How does a small protein grip a surface that is greasy in one place, acidic in another and lined with unpaired backbone in a third? Nonpolar side chains favor burial, while charges and backbone groups give up water readily only when offered a partner. That is the problem posed by this site on a DUF6572 domain-containing protein from Xanthomonas, approached here with a 92-residue minibinder. All structures and binding effects described below are predicted by computer, and none is measured.

The target sequence: MVEEFDVIDAAGLSPDGRVGLMMFEHRDWSNPAQQLQDLHKKCQAYLSYAMDGEMARDNPQYAGRSVWIRLVAQVLPPSHVIPYLAQLKAALAKHQLEFQLAHYDPANESTGVNSLLVI

The starting binder: MKELEKELKELAKKRAKNFEIARPFFGEDYEFSVKTRFYDPDDPKRYIDIEFSSKNGEVDLKIRYKNGDLDDLKKVLEKYKKEALDYIKELQ

A model of the two together, with the target as the first chain:
């Protein structure tokens, strides 16, 4: 979960040969300042993991691969949050890390369609 | 002992729902893992890792206690049991 700063929530190889790092936000954006602060800390930990050699030590098959980072939100972020996610995307891109936003709505149980959002 | 193990498994299942969320993004033939960590509130060097991993359609569950012994594990699990029960009440 995004509030668990010392954990890589999910990691794996994607079909395009990149390493995927995922984080999960289950909260409803009722406190967006806290959720965004937590997200910043989470992204700093993911950046350090990917760039400081820990990822390659944990999984040698990940070494030298490009990395994407995906935030999976269970509640769609409100429109006033999107500019902050775009700033985060731009900051991570300076380190060659592609930041992505996805929506997974468990109430709809639509598991066959990946819902990447433009940010 | 069986009651505590059952409750830890239920907590792990709730936190491991992220495995089912992640699976569509990696595809069945690709290797991925989902991890959750529970820190000892009295000693952050001690923690429990719960990891679900997938490889070639096989799913493994690993539970590891770092920097502790069995008696410490029992104490840590009793602490997390309370937190897990409080979280479940908030969902209902």
């Amino acid at each position: 979960m995004v509030e668990e700063f010392d954990v890589i929530d999910a990691a794996g190889l994607s079909p395009d040969g990149r390493v995927g790092l995922m984080m999960f936000e289950h909260r409803d954006w009722s406190n967006p300042a806290q959720q965004l602060q937590d997200l910043h800390k989470k992204c700093q930990a993911y950046l350090s993991y990917a760039m400081d050699g820990e990822m390659a030590r944990d999984n040698p098959q990940y070494a030298g691969r490009s990395v994407w980072i995906r935030l999976v939100a269970q509640v769609l972020p409100p429109s006033h949050v999107i500019p902050y996610l775009a700033q985060l995307k731009a900051a991570l891109a300076k380190h060659q890390l592609e930041f992505q936003l996805a929506h997974y709505d468990p109430a709809n149980e639509s598991t066959g369609v990946n819902s990447l959002l433009v940010i | 002992m069986k009651e505590l193990e059952k409750e830890l498994k239920e907590l792990a299942k709730k936190r491991a729902k992220n495995f089912e969320i992640a699976r569509p993004f990696f595809g069945e033939d690709y290797e991925f893992s989902v991890k959750t960590r529970f820190y000892d509130p009295d000693d952050p060097k001690r923690y429990i890792d719960i990891e679900f991993s997938s490889k070639n359609g096989e799913v493994d569950l690993k539970i590891r206690y770092k920097n502790g012994d069995l008696d410490d594990l029992k104490k840590v699990l009793e602490k997390y049991k309370k937190e897990a029960l409080d979280y479940i009440k908030e969902l209902q």

The binder lays its first helix across the target's sheet and pairs its first strand with the target's backbone. Every substitution is in the binder, and each mutant is built on and compared with the reference, the best design so far.

What does p.Lys17Arg + p.Phe26Pro + p.Glu31Gln do to the starting design? Lys17 has no steady partner, Phe26 rests on target Gly12, Gly20, Met22 and Trp68, and Glu31 hydrogen-bonds to target Gln61 and, backbone to backbone, Leu13. The mutant is a poorer predicted binder, with no reliable placement on the target. Proline is a plausible culprit, since it removes a broad ring and strains helices, but the substitutions cannot be separated.

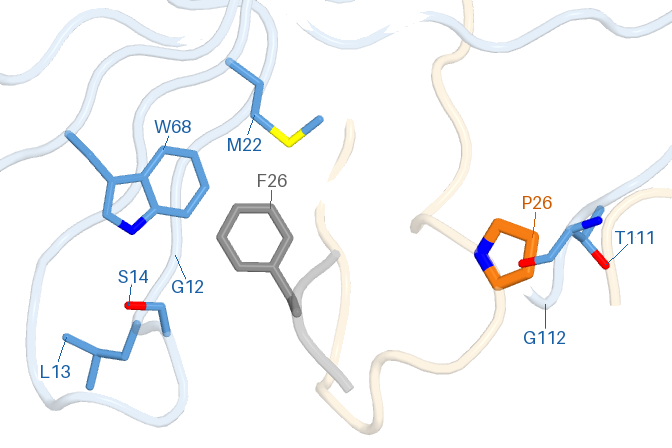
The p.Phe26Pro substitution overlaid on the earlier pose near target Gly12, Met22 and Trp68, with the old side chain gray, the new one orange and target residues blue. The close-ups each come from a single predicted structure, whose polar contacts are dashed; the text counts only contacts that most of the models share.

How about p.Phe25Pro + p.Tyr87Pro? Phe25 lies against target Met22, Arg70 and Asn114, while Tyr87, in the second helix, has no lasting target contact. This too is a poorer predicted binder, and its pose is uncertain. Proline lacks the backbone NH that helical hydrogen bonding uses, so both helices may suffer.

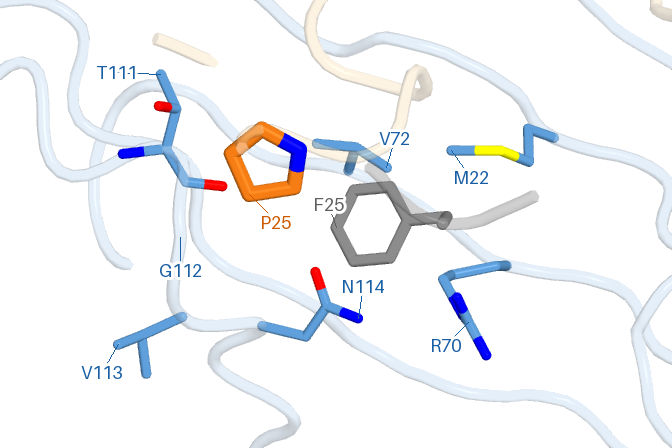
The p.Phe25Pro substitution overlaid on the earlier pose near target Met22, Arg70 and Asn114.

What happens to the first strand with p.Phe32Trp + p.Arg37Gln + p.Tyr39Val? Phe32 grazes target Ala11 and Gly12, Arg37 leans on target Val7, and Tyr39 hydrogen-bonds to target Asp6. The result is a poorer predicted binder that cannot be placed with confidence. Losing a positive charge and a hydrogen-bond donor beside an acidic loop could be costly, as could fitting in tryptophan.

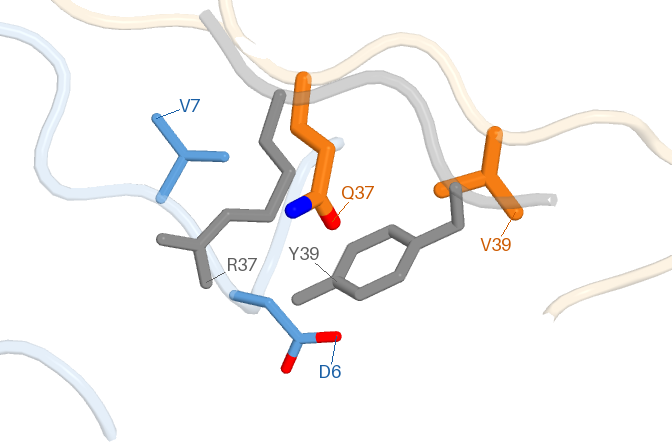
The p.Arg37Gln and p.Tyr39Val substitutions beside target Asp6 and Val7.

Where does p.Phe26Ser + p.Ser33Leu lead? Phe26 covers the patch around target Gly12 and Trp68, and Ser33 pairs its backbone with target Ala11. It leads to a poorer predicted binder without a dependable pose. Leucine could in principle keep a backbone bond, so suspicion falls on small, polar serine leaving the nonpolar patch uncovered.

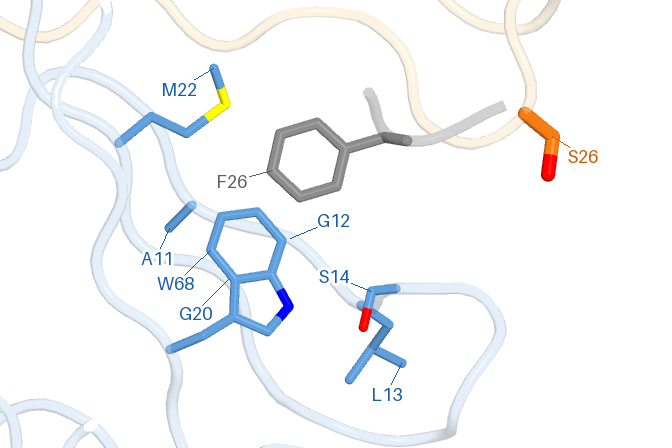
The p.Phe26Ser substitution overlaid on the earlier pose near target Gly12, Gly20, Met22 and Trp68.

What does p.Tyr39Lys do alone? The tyrosine, on the first strand, hydrogen-bonds to target Asp6. This mutant is a better predicted binder and becomes the reference. Lys39 forms a salt bridge with the same aspartate, and the gain probably comes from meeting a negative charge with a positive one on a flexible arm.

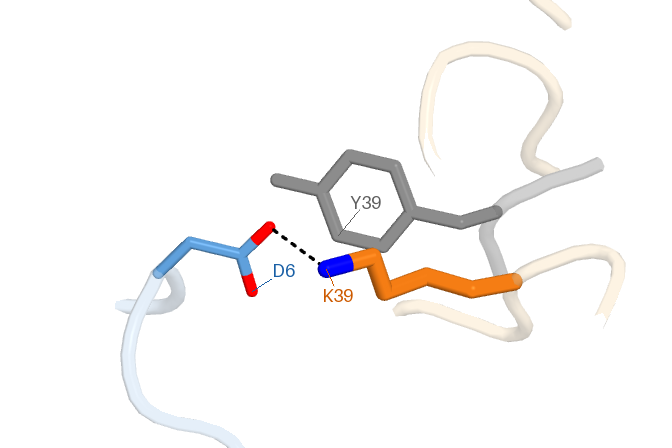
The p.Tyr39Lys substitution beside target Asp6.

With Lys39 in place, what follows from p.Phe25Met + p.Tyr30Ala? Phe25 contacts target Met22, Arg70, Val113 and Asn114, and Tyr30, in a loop, sits against target Pro15. A better predicted binder follows, and both substitutions carry forward. Met25 keeps target Met22 and Asn114 and reaches Val72, while Ala30 only brushes target Leu13, which binder Phe26 stops pressing against. Flexible methionine may fit this spot more closely than a rigid ring, though the alanine could share the credit.

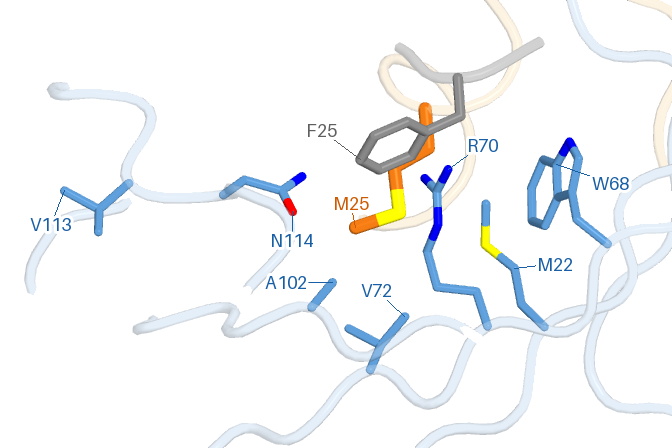
The p.Phe25Met substitution among target Met22, Arg70, Val72 and Asn114.

How does p.Lys17Arg + p.Ser33Glu compare? Lys17 now skims target Tyr104 and Pro106, and Ser33 holds its backbone bond to target Ala11. The mutant is a poorer predicted binder. Yet Arg17 hydrogen-bonds to target Gln74 and rests on Pro106, and Glu33 keeps the backbone bond while adding contact with Ala11. These contacts do not explain the loss, although adding negative charge against an acidic target might.

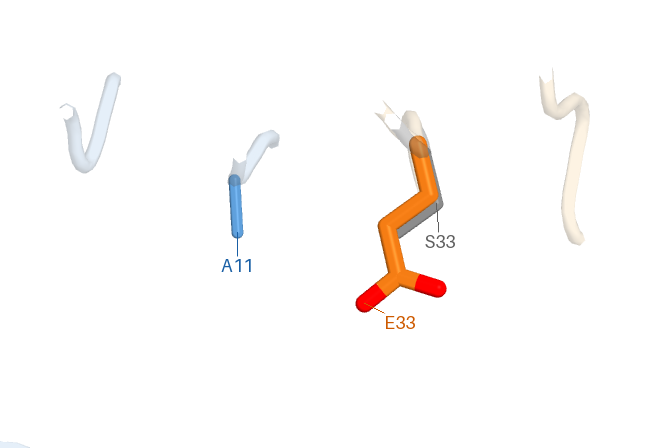
The p.Ser33Glu substitution beside target Ala11.

What is the effect of p.Ala16Val + p.Met25Leu + p.Asn56Asp? Of these, only Met25 steadily touches the target, at Met22, Val72 and Asn114. The design becomes a far poorer predicted binder. Leu25 retains target Met22 and Asn114 but loses Val72, perhaps because its branched chain has less reach. Val16 and Asp56 stay clear of the target but could act through the fold, valine being a weak helix former.

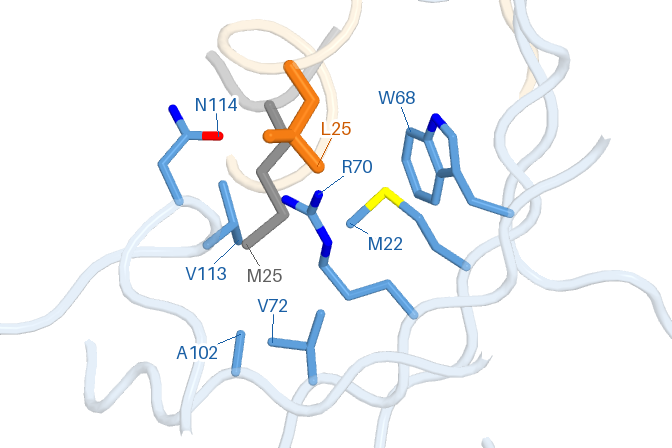
The p.Met25Leu substitution among target Met22, Val72 and Asn114.

What about p.Phe26Met by itself? The ring, on the first helix, spans target Ala11, Gly12, Gly20, Met22 and Trp68. Here the mutant is a poorer predicted binder. Met26 keeps these contacts except Ala11, and binder Asn18 loses a hydrogen bond to target His26. In this setting, the slimmer side chain may cover the patch less fully.

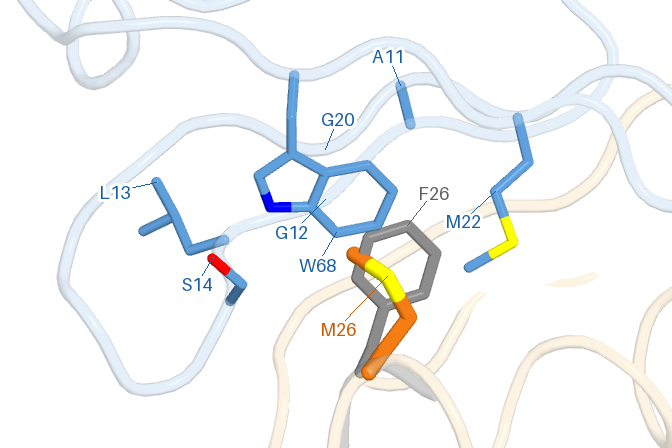
The p.Phe26Met substitution near target Ala11, Gly12, Met22 and Trp68.

How does the helix respond to p.Ile21Lys + p.Met25Phe? Ile21 nestles against target Phe24 and Tyr104, and Met25 against target Met22, Val72 and Asn114. A far poorer predicted binder results, with no trustworthy pose. Earlier designs accommodated Phe25, so the likelier problem is a charge placed where isoleucine shielded aromatic rings, though reverting position 25 may contribute.

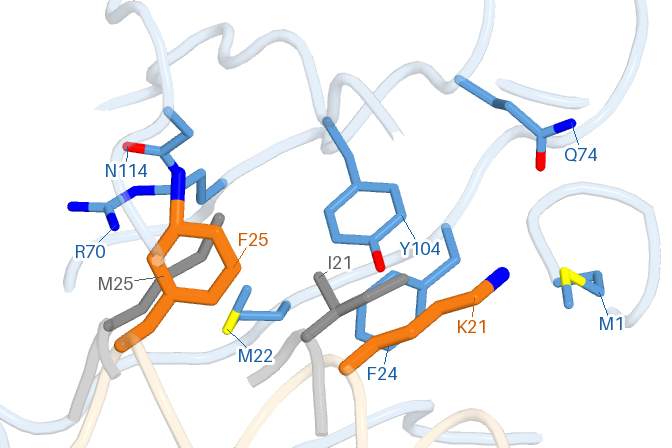
The p.Met25Phe and p.Ile21Lys substitutions near target Met22, Phe24 and Tyr104.

What comes of p.Lys35Asp + p.Arg37Val + p.Tyr87Leu? Lys35 and Arg37 both lie on target Val7; the lysine also pairs its backbone with target Asp9, and the arginine now forms a salt bridge with target Asp6. Tyr87 has no steady partner. This combination is a poorer predicted binder. Asp35 keeps only the backbone bond, Val37 keeps only Val7, Leu87 stays clear, and binder Asn18 lets go of target His26. The strand's shift toward negative charge probably suits the acidic loop badly.

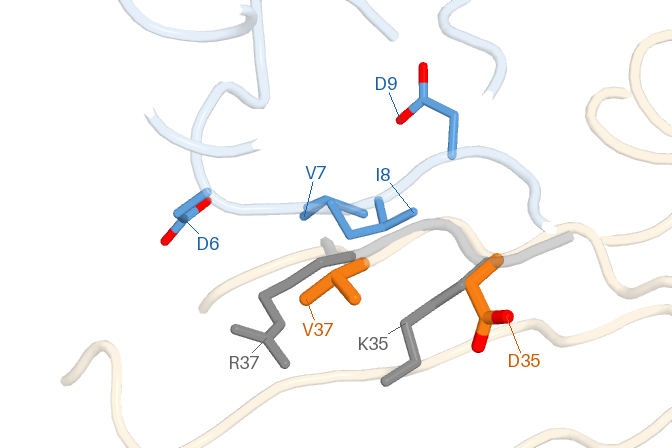
The p.Lys35Asp and p.Arg37Val substitutions beside target Asp6, Val7 and Asp9.

What does p.Phe26Pro + p.Val34Ser bring? Phe26 fills the patch by target Trp68, while Val34, on the first strand, lightly touches target Asp9 and Ala10. It brings a poorer predicted binder, in a shifted pose. Pro26 has no steady contact, and Ser34 hydrogen-bonds to the backbone of target Ile8 and Asp9. Binder Glu28 gains a salt bridge to target Arg70, but Met25 leaves target Met22 and Val72, and Asn18 leaves target His26. The new polar bonds apparently cannot replace the lost nonpolar packing.

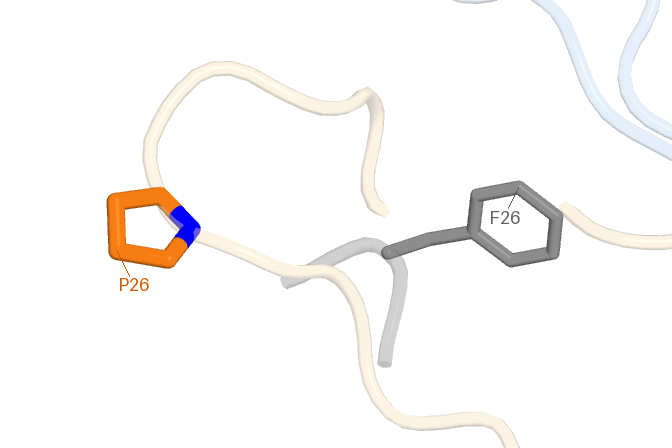
The p.Phe26Pro substitution with the old binder overlaid on the new pose, where no target residue is near enough to draw.

What if the helix carries p.Ala22Tyr + p.Phe26Ala? Ala22 just reaches target Met22 and Phe24, a turn away from Phe26 on its patch. The mutant is a far poorer predicted binder, and no pose is credible. Tyrosine may crowd a tight spot while alanine leaves a hollow, so moving the ring along the helix seems no substitute.

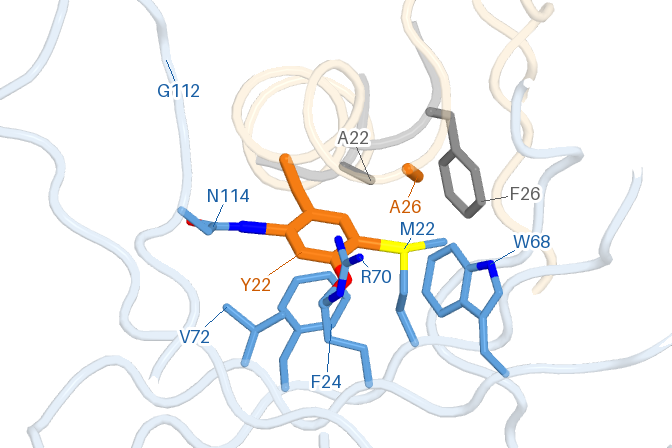
The p.Phe26Ala and p.Ala22Tyr substitutions near target Met22, Phe24 and Trp68.

What does p.Lys17Ala do on its own? The lysine, on the first helix, has only glancing contact with target Tyr104 and Pro106. This single substitution gives a far poorer predicted binder. Ala17 has no steady partner, but so small a change in contacts does not explain so large a drop. Lysine may help through longer-range attraction or the binder's own structure.

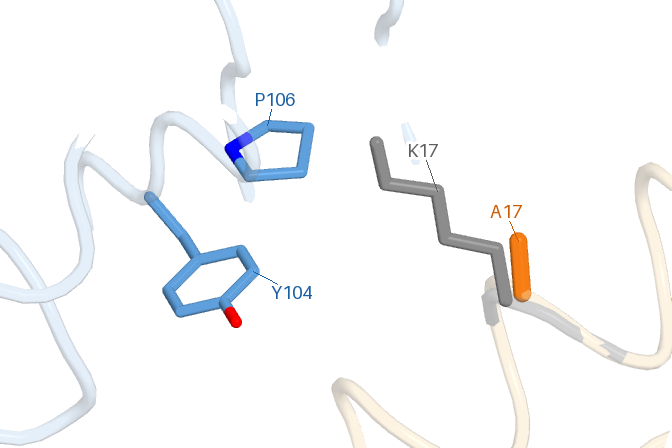
The p.Lys17Ala substitution near target Tyr104 and Pro106.

How does p.Arg15Asn + p.Pro24Ala + p.Arg64Ser fare? Arg15 rests on target Met1, while Pro24 in the first helix and Arg64 in the third strand have no lasting target contact. The mutant is a better predicted binder, and all three substitutions enter the reference. Asn15 and Ser64 stay clear of the target, Ala24 grazes target Asn114, and binder Phe26 regains target Leu13. Replacing proline may let the helix seat more comfortably, but no substitution is tested separately.

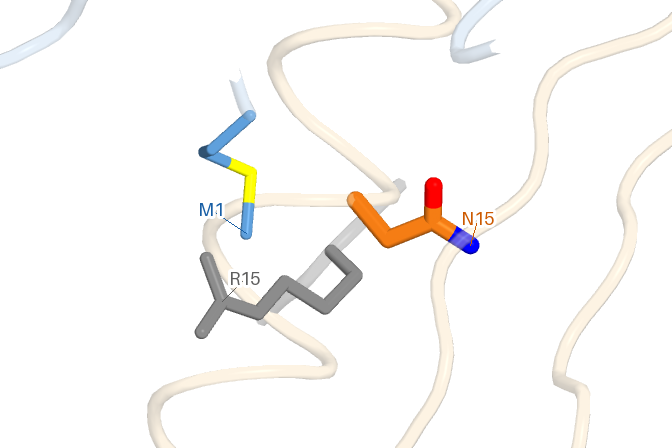
The p.Arg15Asn substitution near target Met1.

What does p.Phe26Met do on this new reference? The ring now touches target Ala11, Gly12, Leu13, Gly20, Met22 and Trp68. This time the mutant is a comparable predicted binder, and the reference keeps Phe26. Met26 gives up target Ala11 and Gly20, holds the rest and adds Ser14. A large nonpolar substitute can apparently serve here, depending on its surroundings, though it shows no advantage.

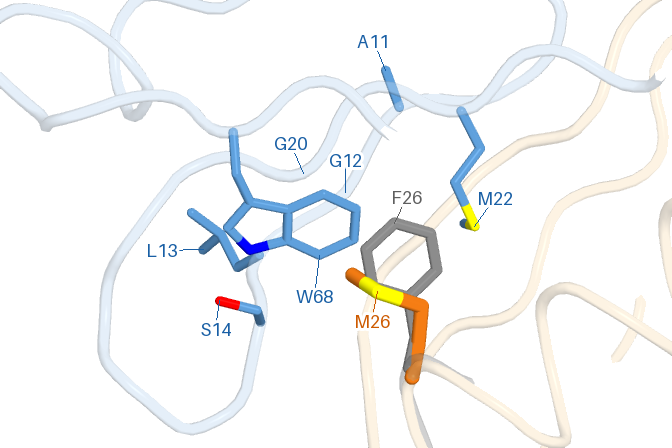
The p.Phe26Met substitution near target Gly12, Leu13, Ser14, Met22 and Trp68.

Where does p.Asn18Leu + p.Val34Ile + p.Arg37Val leave the design? Asn18 lies on target Phe24 and hydrogen-bonds to target His26, Val34 skims target Asp9 and Ala10, and Arg37 engages target Asp6 and Val7. It is left a poorer predicted binder. Leu18 touches target Met1 and Phe24, Ile34 behaves like valine, Val37 retains only Val7, and binder Phe26 loses target Leu13. Surrendering a hydrogen bond and a salt bridge likely outweighs the added nonpolar contact.

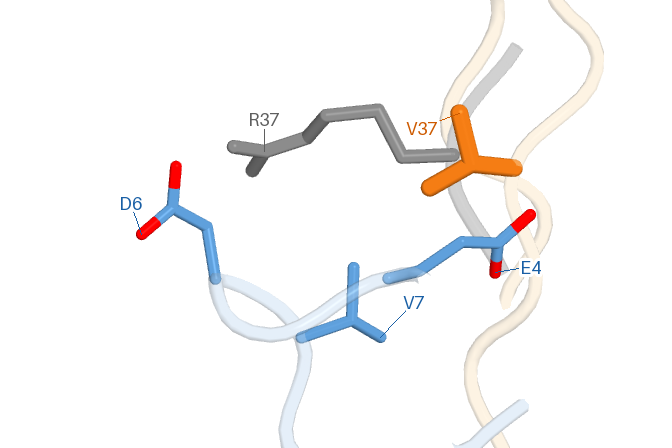
The p.Arg37Val substitution near target Glu4, Asp6 and Val7.

What would p.Asn18Arg + p.Ala22Ile + p.Lys39Ser do? Asn18 meets target Phe24 and His26, Ala22 sits lightly by target Met22 and Phe24, and Lys39 pairs with target Asp6. Together they make a far poorer predicted binder whose position is unresolved. Bulkier residues may push the helix off the sheet, and serine cannot form the salt bridge.

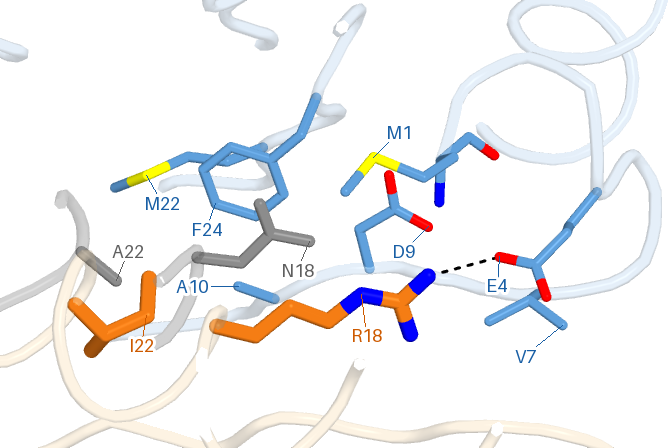
The p.Asn18Arg and p.Ala22Ile substitutions near target Asp9, Met22 and Phe24.

How does p.Ala22Asp + p.Val34Ala + p.Lys35Glu turn out? Ala22 grazes target Met22 and Phe24, Val34 grazes target Asp9 and Ala10, and Lys35 lies on target Val7 while pairing backbones with Asp9. The mutant is a far poorer predicted binder, lacking any convincing pose. Aspartate would face nonpolar neighbors, glutamate would approach an acidic loop, and alanine favors strands less than valine, so each could contribute.

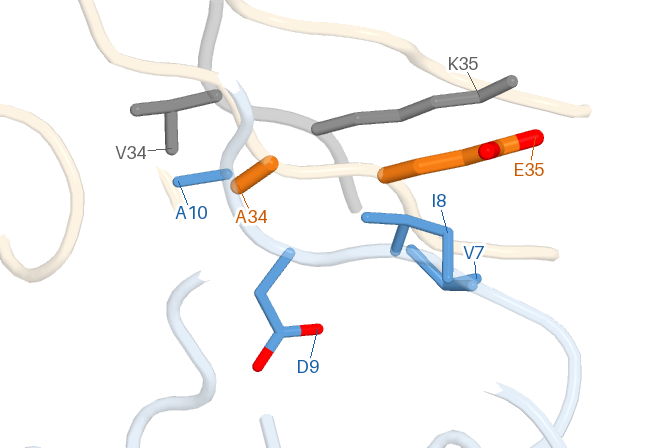
The p.Lys35Glu and p.Val34Ala substitutions overlaid on the earlier pose beside target Val7, Ile8, Asp9 and Ala10.

The best design overall therefore carries p.Arg15Asn + p.Pro24Ala + p.Phe25Met + p.Tyr30Ala + p.Tyr39Lys + p.Arg64Ser. It is a far better predicted binder than the start, with a confidently modelled interface.

Its sequence: MKELEKELKELAKKNAKNFEIARAMFGEDAEFSVKTRFKDPDDPKRYIDIEFSSKNGEVDLKISYKNGDLDDLKKVLEKYKKEALDYIKELQ

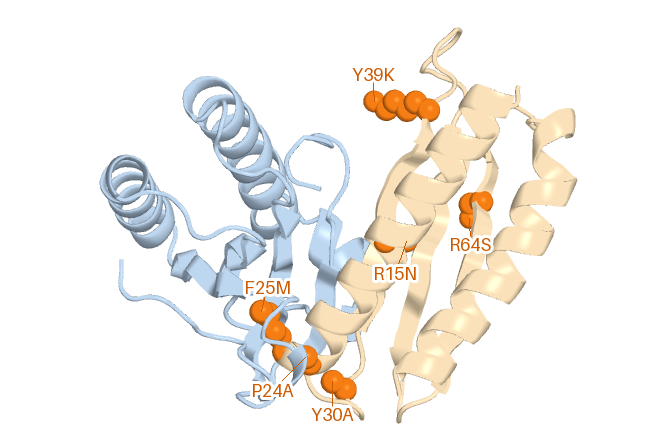
The final complex, with the target pale blue, the binder pale orange and side chains that differ from the start as orange spheres.

What, then, does this target want? On the binder's helix, the predictions favor a large nonpolar residue at 26, preferably phenylalanine, over target Gly12, Met22 and Trp68. They favor methionine at 25 reaching target Val72, isoleucine at 21 against target Phe24 and Tyr104, a small residue at 22, and asparagine at 18 for target His26. Lys17 is worth keeping despite its slight contact.

Along the strand edge, binder residues 31, 33 and 35 pair backbones with target Leu13, Ala11 and Asp9, and Thr36 hydrogen-bonds to target Glu4. The predictions favor positive side chains at 35, 37 and 39 beside the acidic loop, the last two forming salt bridges with target Asp6. They disfavor helical prolines, small residues at 26, bulk or charge at 22, charge at 21 and added acids on the strand. Most of these preferences are inferred from combined substitutions, and the most direct evidence supports Lys39 and Lys17.